# Shaping a minibinder against an Effusibacillus cytotoxin

An arginine stood out on the target, a cytotoxin from Effusibacillus. It sat in a loop between a strand and a helix, offering a positive charge, a long side chain and backbone available for hydrogen bonds.

Target sequence: MIVVRSDRFVKVFKKLGSKEEQKRIICALELMGRDFRHPSLRVKRIQGTEALWEASASMDLRIVFEMTEDAIYLYRCGQHDILNRL

Starting minibinder, 91 residues: MKIKALPIFVAVRKKDGPSVYDIEVDKDGNIIKIESLIDEYDPELEKEAIKIVKKVLKQKFKSKKELYKALFDNFKKNNISNFTGPIEEED

In silico complex, binder last:
Amino acid sequence: MIVVRSDRFVKVFKKLGSKEEQKRIICALELMGRDFRHPSLRVKRIQGTEALWEASASMDLRIVFEMTEDAIYLYRCGQHDILNRL
Amino acid sequence: MKIKALPIFVAVRKKDGPSVYDIEVDKDGNIIKIESLIDEYDPELEKEAIKIVKKVLKQKFKSKKELYKALFDNFKKNNISNFTGPIEEED
Repeated sequence: MIVVRSDRFVKVFKKLGSKEEQKRIICALELMGRDFRHPSLRVKRIQGTEALWEASASMDLRIVFEMTEDAIYLYRCGQHDILNRL
Repeated sequence: MKIKALPIFVAVRKKDGPSVYDIEVDKDGNIIKIESLIDEYDPELEKEAIKIVKKVLKQKFKSKKELYKALFDNFKKNNISNFTGPIEEED
């Protein structure tokens, strides 16, 4: 599955607090492209949105994206606590 | 398809963490913008990524989907992850 970056995703990725978080995000992106249904990703639809999905890069790290039949469109990433405030 | 700009996010995982670049190139593979997203500089990833993009862009593509696939396949051969787009077309 094609994974498409966005300017917003890149800006948020750069502001992650550690190289370990950045590594975990990269690993998750690789897995999303290979098999977005992989159980470790825990992909689910975000309630209250029309088109947003969430994947887990770790226990605390999330990736928010839109998904079509052919592609994943990256929106943002970050710690789960921050994403819940939105 | 005529490309105006091609944004490319590339990464390689390493012992100490990833090397990551966000690169924007024109239709010929010339750099419009390049930024390391990690505090450290990785000239080997930078050089290899540019080389791969220029190789791919020597071909012409009928669709964005074909270009996304060509970039994915060529980066994968070199053990580089890429997350390209959105592709900008010229009018």

That residue, Arg5, lay in a site that mixed hydrophobic and charged side chains. All structures and outcomes here were computed rather than measured, and real binding may differ. Each round mutated the incumbent, the best design so far.

## Round 1: I38Y and F83L

The binder's loop residue Ile38 touched target Gln22, while Phe83, on strand 4, rested against target Val3 and Leu29. Mutating both was predicted to be severely damaging.

Tyr38 met target Lys19 and Lys23. Leu83 kept the ring's partners, but probably filled the space less well, and binder strand 1 lost contacts. The starting design stayed.

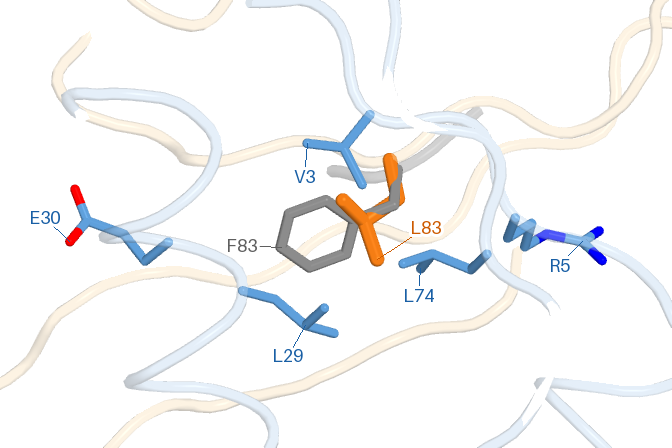
F83L near target Val3 and Leu29, with the old side chain gray, the new one orange and target residues blue. In every panel, a dashed line is a polar contact in that particular model; the text goes by what most predictions agree on, which may be fewer bonds.

## Round 2: F83L, P86L and I87G

F83L returned with two loop mutations: Pro86 had grazed target Val4 and Arg5, and Ile87 had no lasting contact. This set was also predicted to be highly damaging.

Leu86 settled against target Val4, and Leu83 again reached Val3 and Leu29. The shared loss of the aromatic ring was the natural suspect, though never isolated. Nothing was kept.

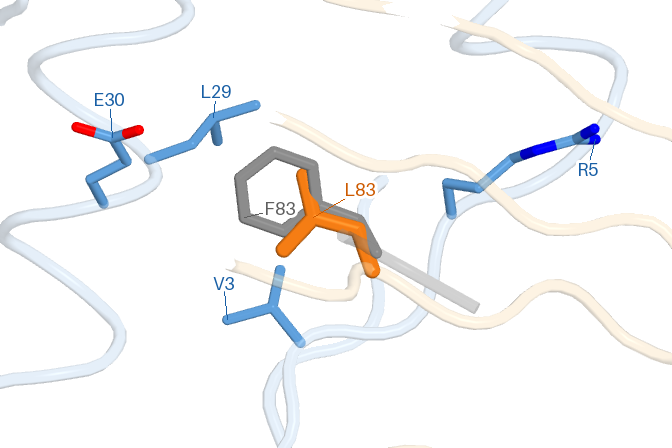
F83L beside target Val3, Arg5, Leu29 and Glu30.

## Round 3: F9L, R13L and K65T

On binder strand 1, Phe9 touched target Arg5, Val10, Phe13 and Ile26, while Arg13 touched Ile26 and Cys27 and paired with Glu30. Lys65, on binder helix 2, formed a salt bridge with target Asp70. The three replacements were predicted to be advantageous and were carried forward.

Leu9 touched only target Arg5, Leu13 met Lys23 and Ile26, and Thr65 had no steady partner. Binder Thr84 gained a backbone hydrogen bond with Arg5. Perhaps smaller side chains let the backbones settle together.

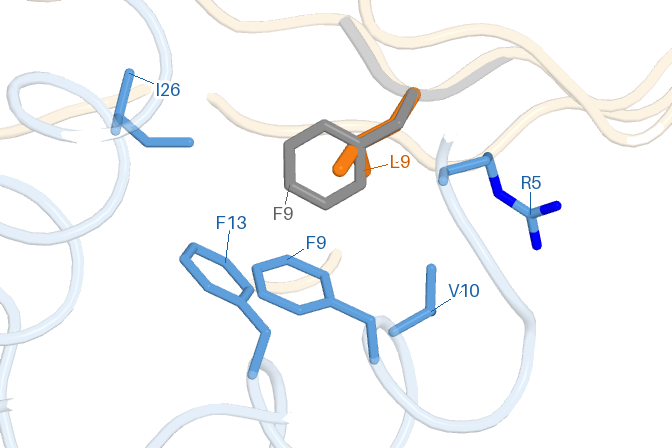
F9L among target Arg5, Phe9, Val10, Phe13 and Ile26.

## Round 4: L13K, P18W and T84V

Binder Leu13 lay against target Lys23 and Ile26, Pro18 on strand 2 met target Gln22 and Lys23, and Thr84 on strand 4 bonded to Arg5. The mutations were predicted to be tolerated, leaving the incumbent in place.

Lys13 disengaged, while Trp18 spread across target Lys23, Ile26, Cys27 and Glu30, possibly compensating. Val84 made backbone bonds with target Val3 and Arg5.

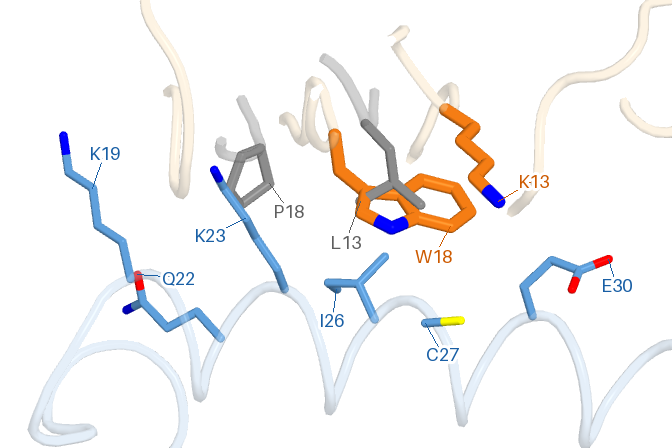
P18W and L13K near target Lys23, Ile26, Cys27 and Glu30.

## Round 5: V20Y and G85Y

Val20, on binder strand 2, contacted target Phe13 and Ile26, and the loop backbone at Gly85 hydrogen-bonded to Arg5. Tyrosines here were predicted to be severely damaging and were dropped.

The binder could not be placed reliably, leaving no contacts to interpret. Either ring might have crowded a close approach.

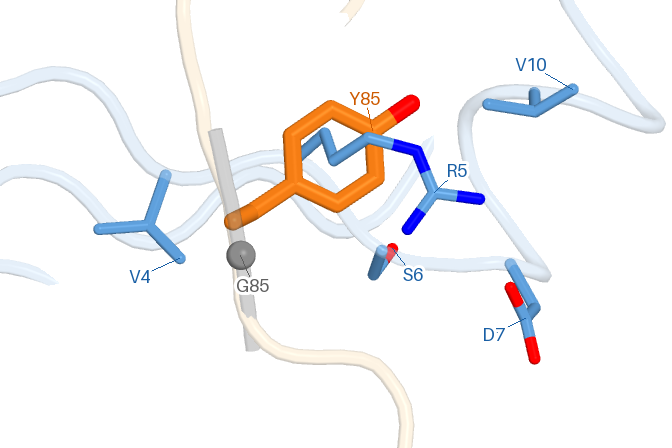
G85Y laid onto the earlier design's pose, near target Val4, Arg5 and Ser6.

## Round 6: L9W and T84L

Binder Leu9 and Thr84 both engaged target Arg5, through packing and backbone bonding respectively. The predicted effect of replacing them was damaging, and the incumbent held.

Trp9 reached target Arg5, Phe9, Val10, Phe13 and Ile26, and Leu84 bonded to the Val3 and Arg5 backbones. Yet binder Ala11 and Leu13 lost Ile26. A large ring may have won contacts at its neighbours' expense.

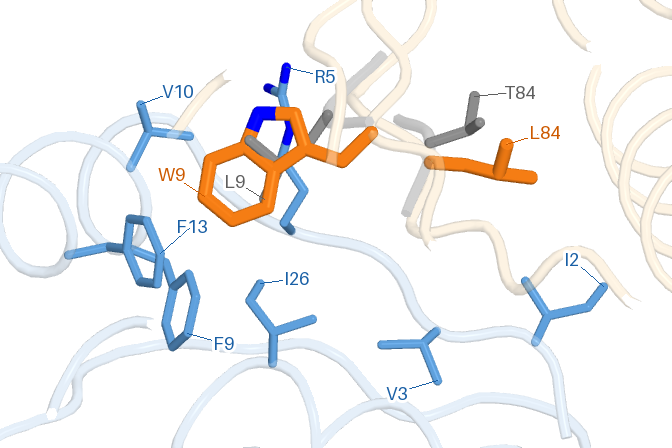
L9W and T84L with target Val3, Arg5, Phe13 and Ile26.

## Round 7: E40Q and F83Y

Glu40, in a binder loop, formed a salt bridge with target Lys19, and Phe83 covered target Val3 and Leu29. The pair was predicted to be tolerated, with no clear gain, and was not adopted.

Gln40 gave up the bridge, which therefore seemed dispensable. Tyr83 retained both partners, consistent with a preference for an aromatic ring there.

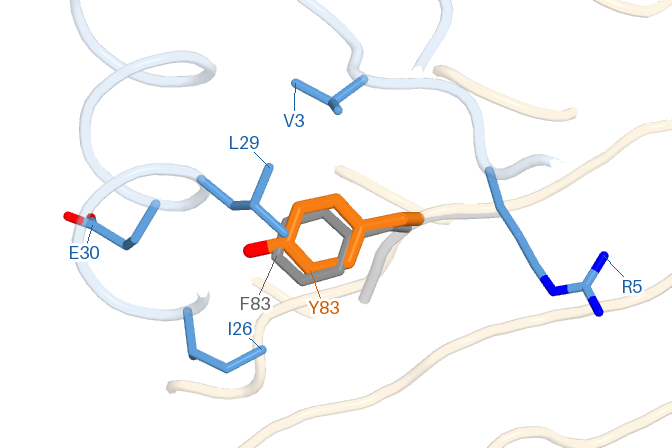
F83Y next to target Val3 and Leu29.

## Round 8: E40L and G85S

These mutations changed the binder's partner for target Lys19 and the glycine bonded to Arg5. Together they were predicted to be strongly damaging, so neither stayed.

Leu40 only brushed Lys19. Ser85 hydrogen-bonded to Arg5, including its backbone, but binder Pro7 lost that arginine. Since losing the Lys19 bridge had been tolerated, suspicion fell on replacing glycine, which allows unusually close approaches and tight turns.

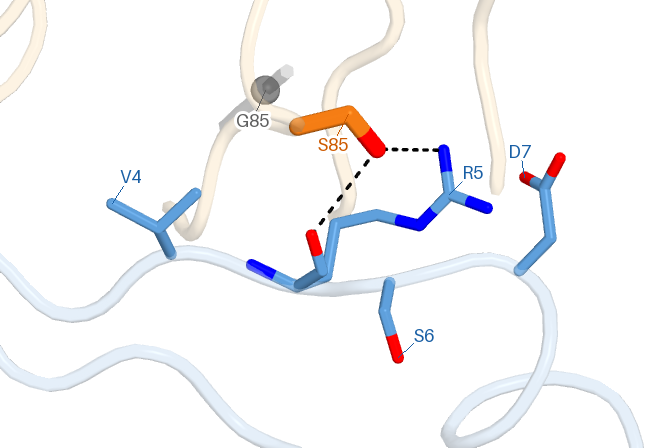
G85S beside target Val4, Arg5, Ser6 and Asp7.

## Round 9: L9R and D22F

Binder Leu9 leaned on target Arg5, while Asp22, on strand 2, formed a salt bridge with it and touched target Val10. The combination was predicted to be severely damaging and was discarded.

No dependable arrangement of the complex emerged. Removing a negative charge and adding a positive one beside Arg5 plausibly turned attraction into repulsion.

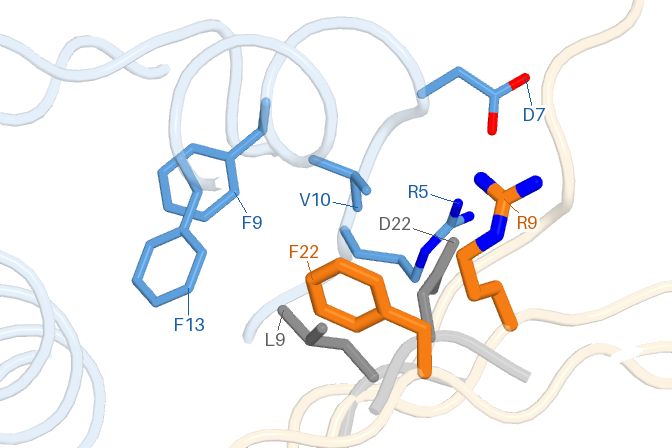
D22F and L9R laid onto the earlier design's pose, near target Arg5 and Val10.

## Round 10: L13M, P18K and L37Y

Binder Leu13 and Pro18 shared the target helix bearing Gln22, Lys23 and Ile26, and loop residue Leu37 covered target Val10, Phe13 and Lys14. Changing all three was predicted to be damaging, and the incumbent remained.

The binder shifted. Met13 met target Ile26 and Glu30, Lys18 scarcely reached Lys23, and Tyr37 lost Val10. Charge repulsion at Lys18 or bulk at Tyr37 could have contributed.

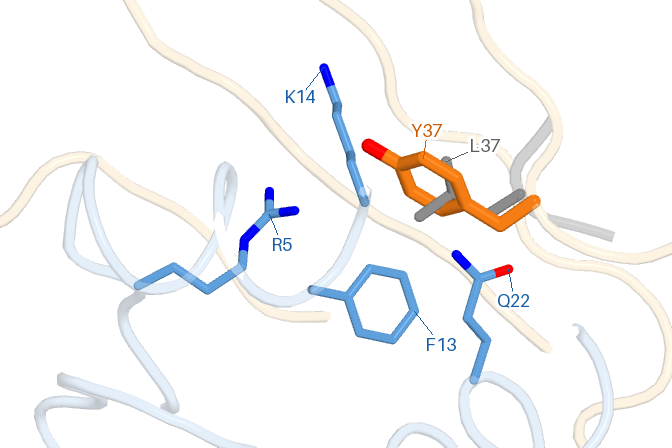
L37Y near target Phe13 and Lys14, with the old binder laid onto the new pose.

## Round 11: L13Y and Y68N

Binder Leu13 touched target Lys23 and Ile26, and Tyr68, on helix 2, rested on target Ile2. These mutations were predicted to be highly damaging and went no further.

Tyr13 kept only Lys23, and Asn68 hardly reached Ile2. Thinner hydrophobic packing in both places was a likely cause.

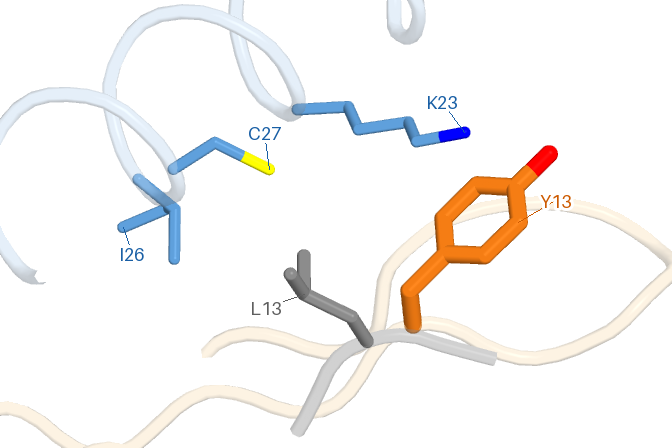
L13Y beside target Lys23, Ile26 and Cys27.

## Round 12: A11G and E35I

Ala11, on binder strand 1, touched target Ile26, while Glu35, on strand 3, lay along target Lys14 in a salt bridge. The prediction was a severely damaging change, which left the incumbent standing.

Gly11 lost its contact, Ile35 merely grazed Lys14, and binder Gly85 lost its bond to Arg5. Both a floppier strand and the missing charge pair may have mattered.

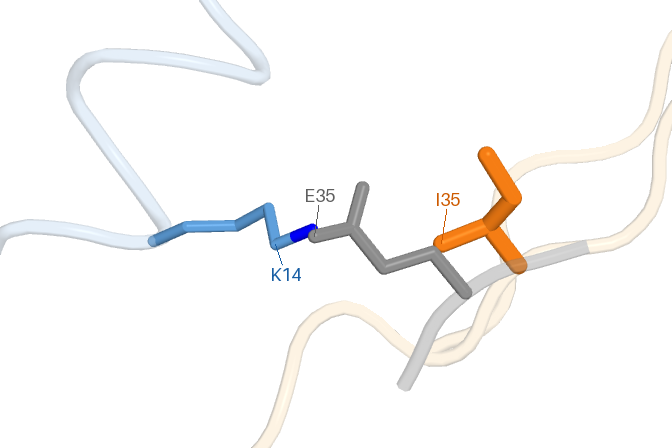
E35I facing target Lys14.

## Round 13: N30K and S81R

Asn30, in a binder loop, had no steady target partner. Ser81, on strand 4, touched and hydrogen-bonded to target Glu30. The mutations were predicted to be advantageous, and both entered the incumbent.

Lys30 remained unengaged, Arg81 lay against Glu30, and binder Pro86 gained target Val4. A positive side chain probably suited the glutamate, although neither mutation was tested alone.

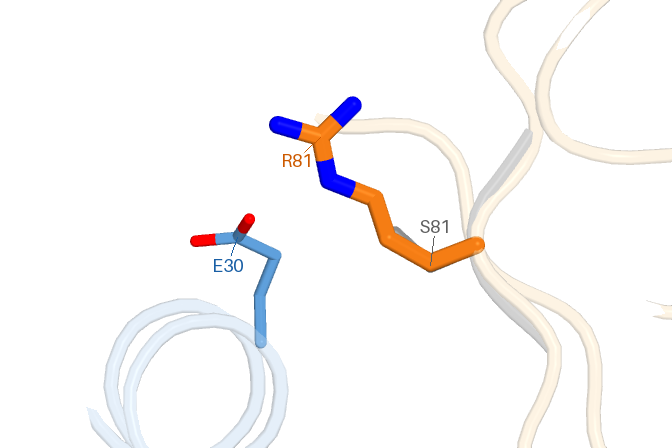
S81R beside target Glu30.

## Round 14: P18Y and I38Y

Binder Pro18 touched target Gln22 and Lys23, and Ile38 shared Gln22. Two tyrosines were predicted to be strongly damaging and were not retained.

Tyr18 met target Ile26, while Tyr38 contacted Lys19, Gln22 and Lys23 and bonded to the Lys19 backbone. The binder shifted, and its Leu9, Ala11 and Leu13 lost contacts. Taken with round 1, this hinted that tyrosine fitted position 38 poorly.

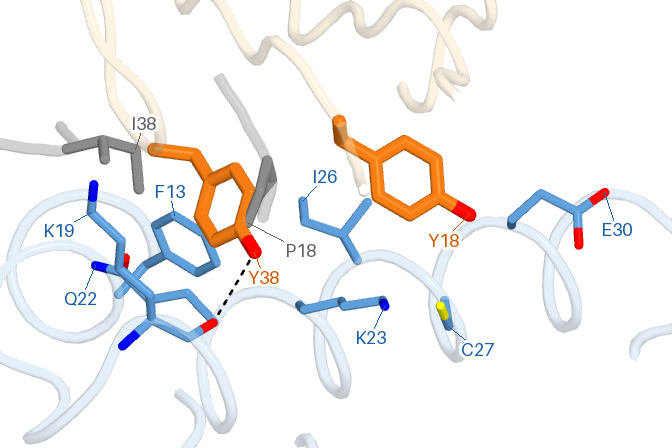
I38Y and P18Y near target Lys19, Gln22, Lys23 and Ile26.

## Round 15: V20M and N82A

Binder Val20 sat against target Phe13 and Ile26, whereas Asn82, on strand 4, made no lasting contact. This pair was predicted to be advantageous and was kept.

Met20 held both partners and reached target Leu29, while Ala82 stayed unengaged. Binder Leu9 gained target Phe9 and Val10, although Ala11 and Leu13 lost Ile26. Long, flexible methionine likely filled the hydrophobic patch better.

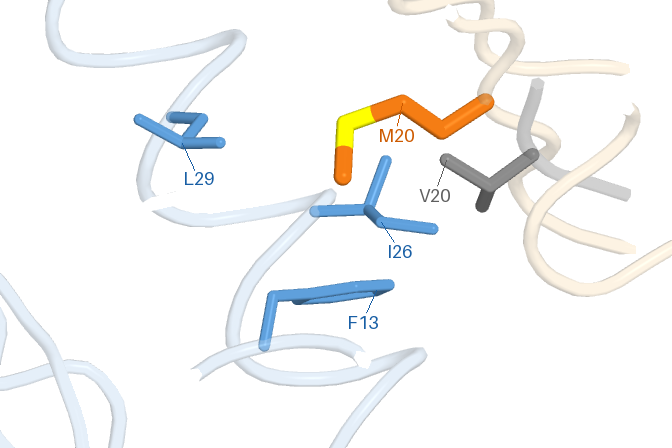
V20M among target Phe13, Ile26 and Leu29.

## Round 16: P7W, D22Q and R81K

Pro7, on binder strand 1, touched target Arg5, and Asp22 paired with it while contacting Val10. Binder Arg81 now formed a salt bridge with target Glu30 and touched Gly33 and the like-charged Arg34. Replacing all three was predicted to be severely damaging, so the incumbent stayed.

The binder's position became too uncertain to read contacts. As in round 9, losing Asp22's charge was a plausible cause, though the accompanying mutations could have contributed.

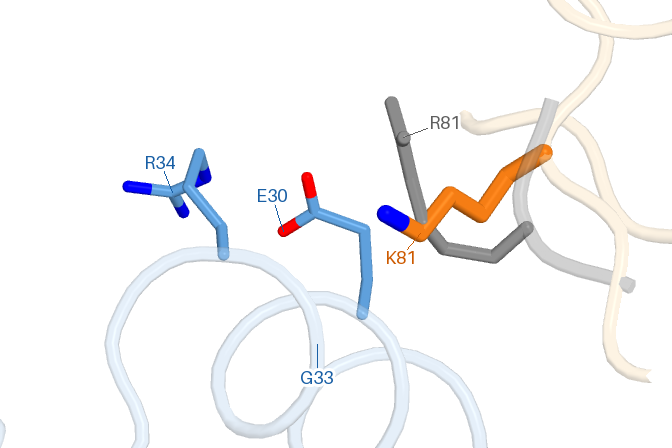
R81K near target Glu30, Gly33 and Arg34.

## F9L, R13L, V20M, N30K, K65T, S81R and N82A together

The best design carried these seven mutations, collectively predicted to be highly advantageous over the start, and its interface was modelled with confidence.

Final sequence: MKIKALPILVAVLKKDGPSMYDIEVDKDGKIIKIESLIDEYDPELEKEAIKIVKKVLKQKFKSKTELYKALFDNFKKNNIRAFTGPIEEED

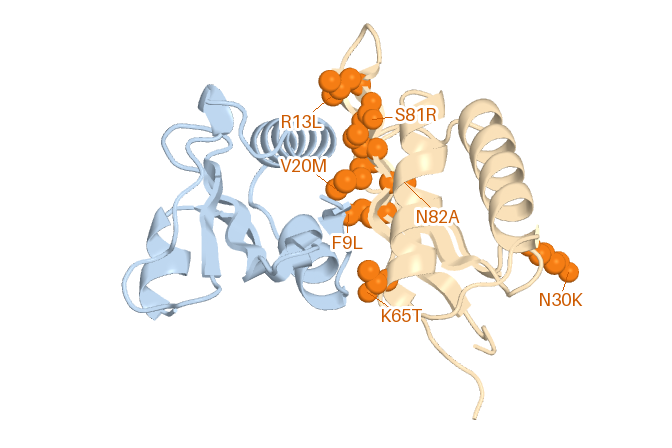
The final complex, with the target pale blue, the binder pale orange and side chains that differ from the start as orange spheres.

What did this target want? The predictions favored surrounding target Arg5 with a negative Asp22, compact Pro7 and Leu9, and backbone bonds from Thr84 and Gly85. Against the target's hydrophobic surface, they favored flexible Met20, an aromatic ring at binder position 83, aliphatic Leu37 and Ile38, and Tyr68 and Phe72 over the target's first strand. Complementary charges completed the interface: binder Glu35 for target Lys14, and binder Arg81 for target Glu30.

Because mutations always came in groups, the cautions remained inferences. The predictions favored avoiding any loss of charge at binder positions 22 and 35, a side chain at 85, leucine at 83, and bulky rings at 9, 37 and 38. Extra contacts at one position often accompanied a poorer predicted design when neighbouring residues lost theirs.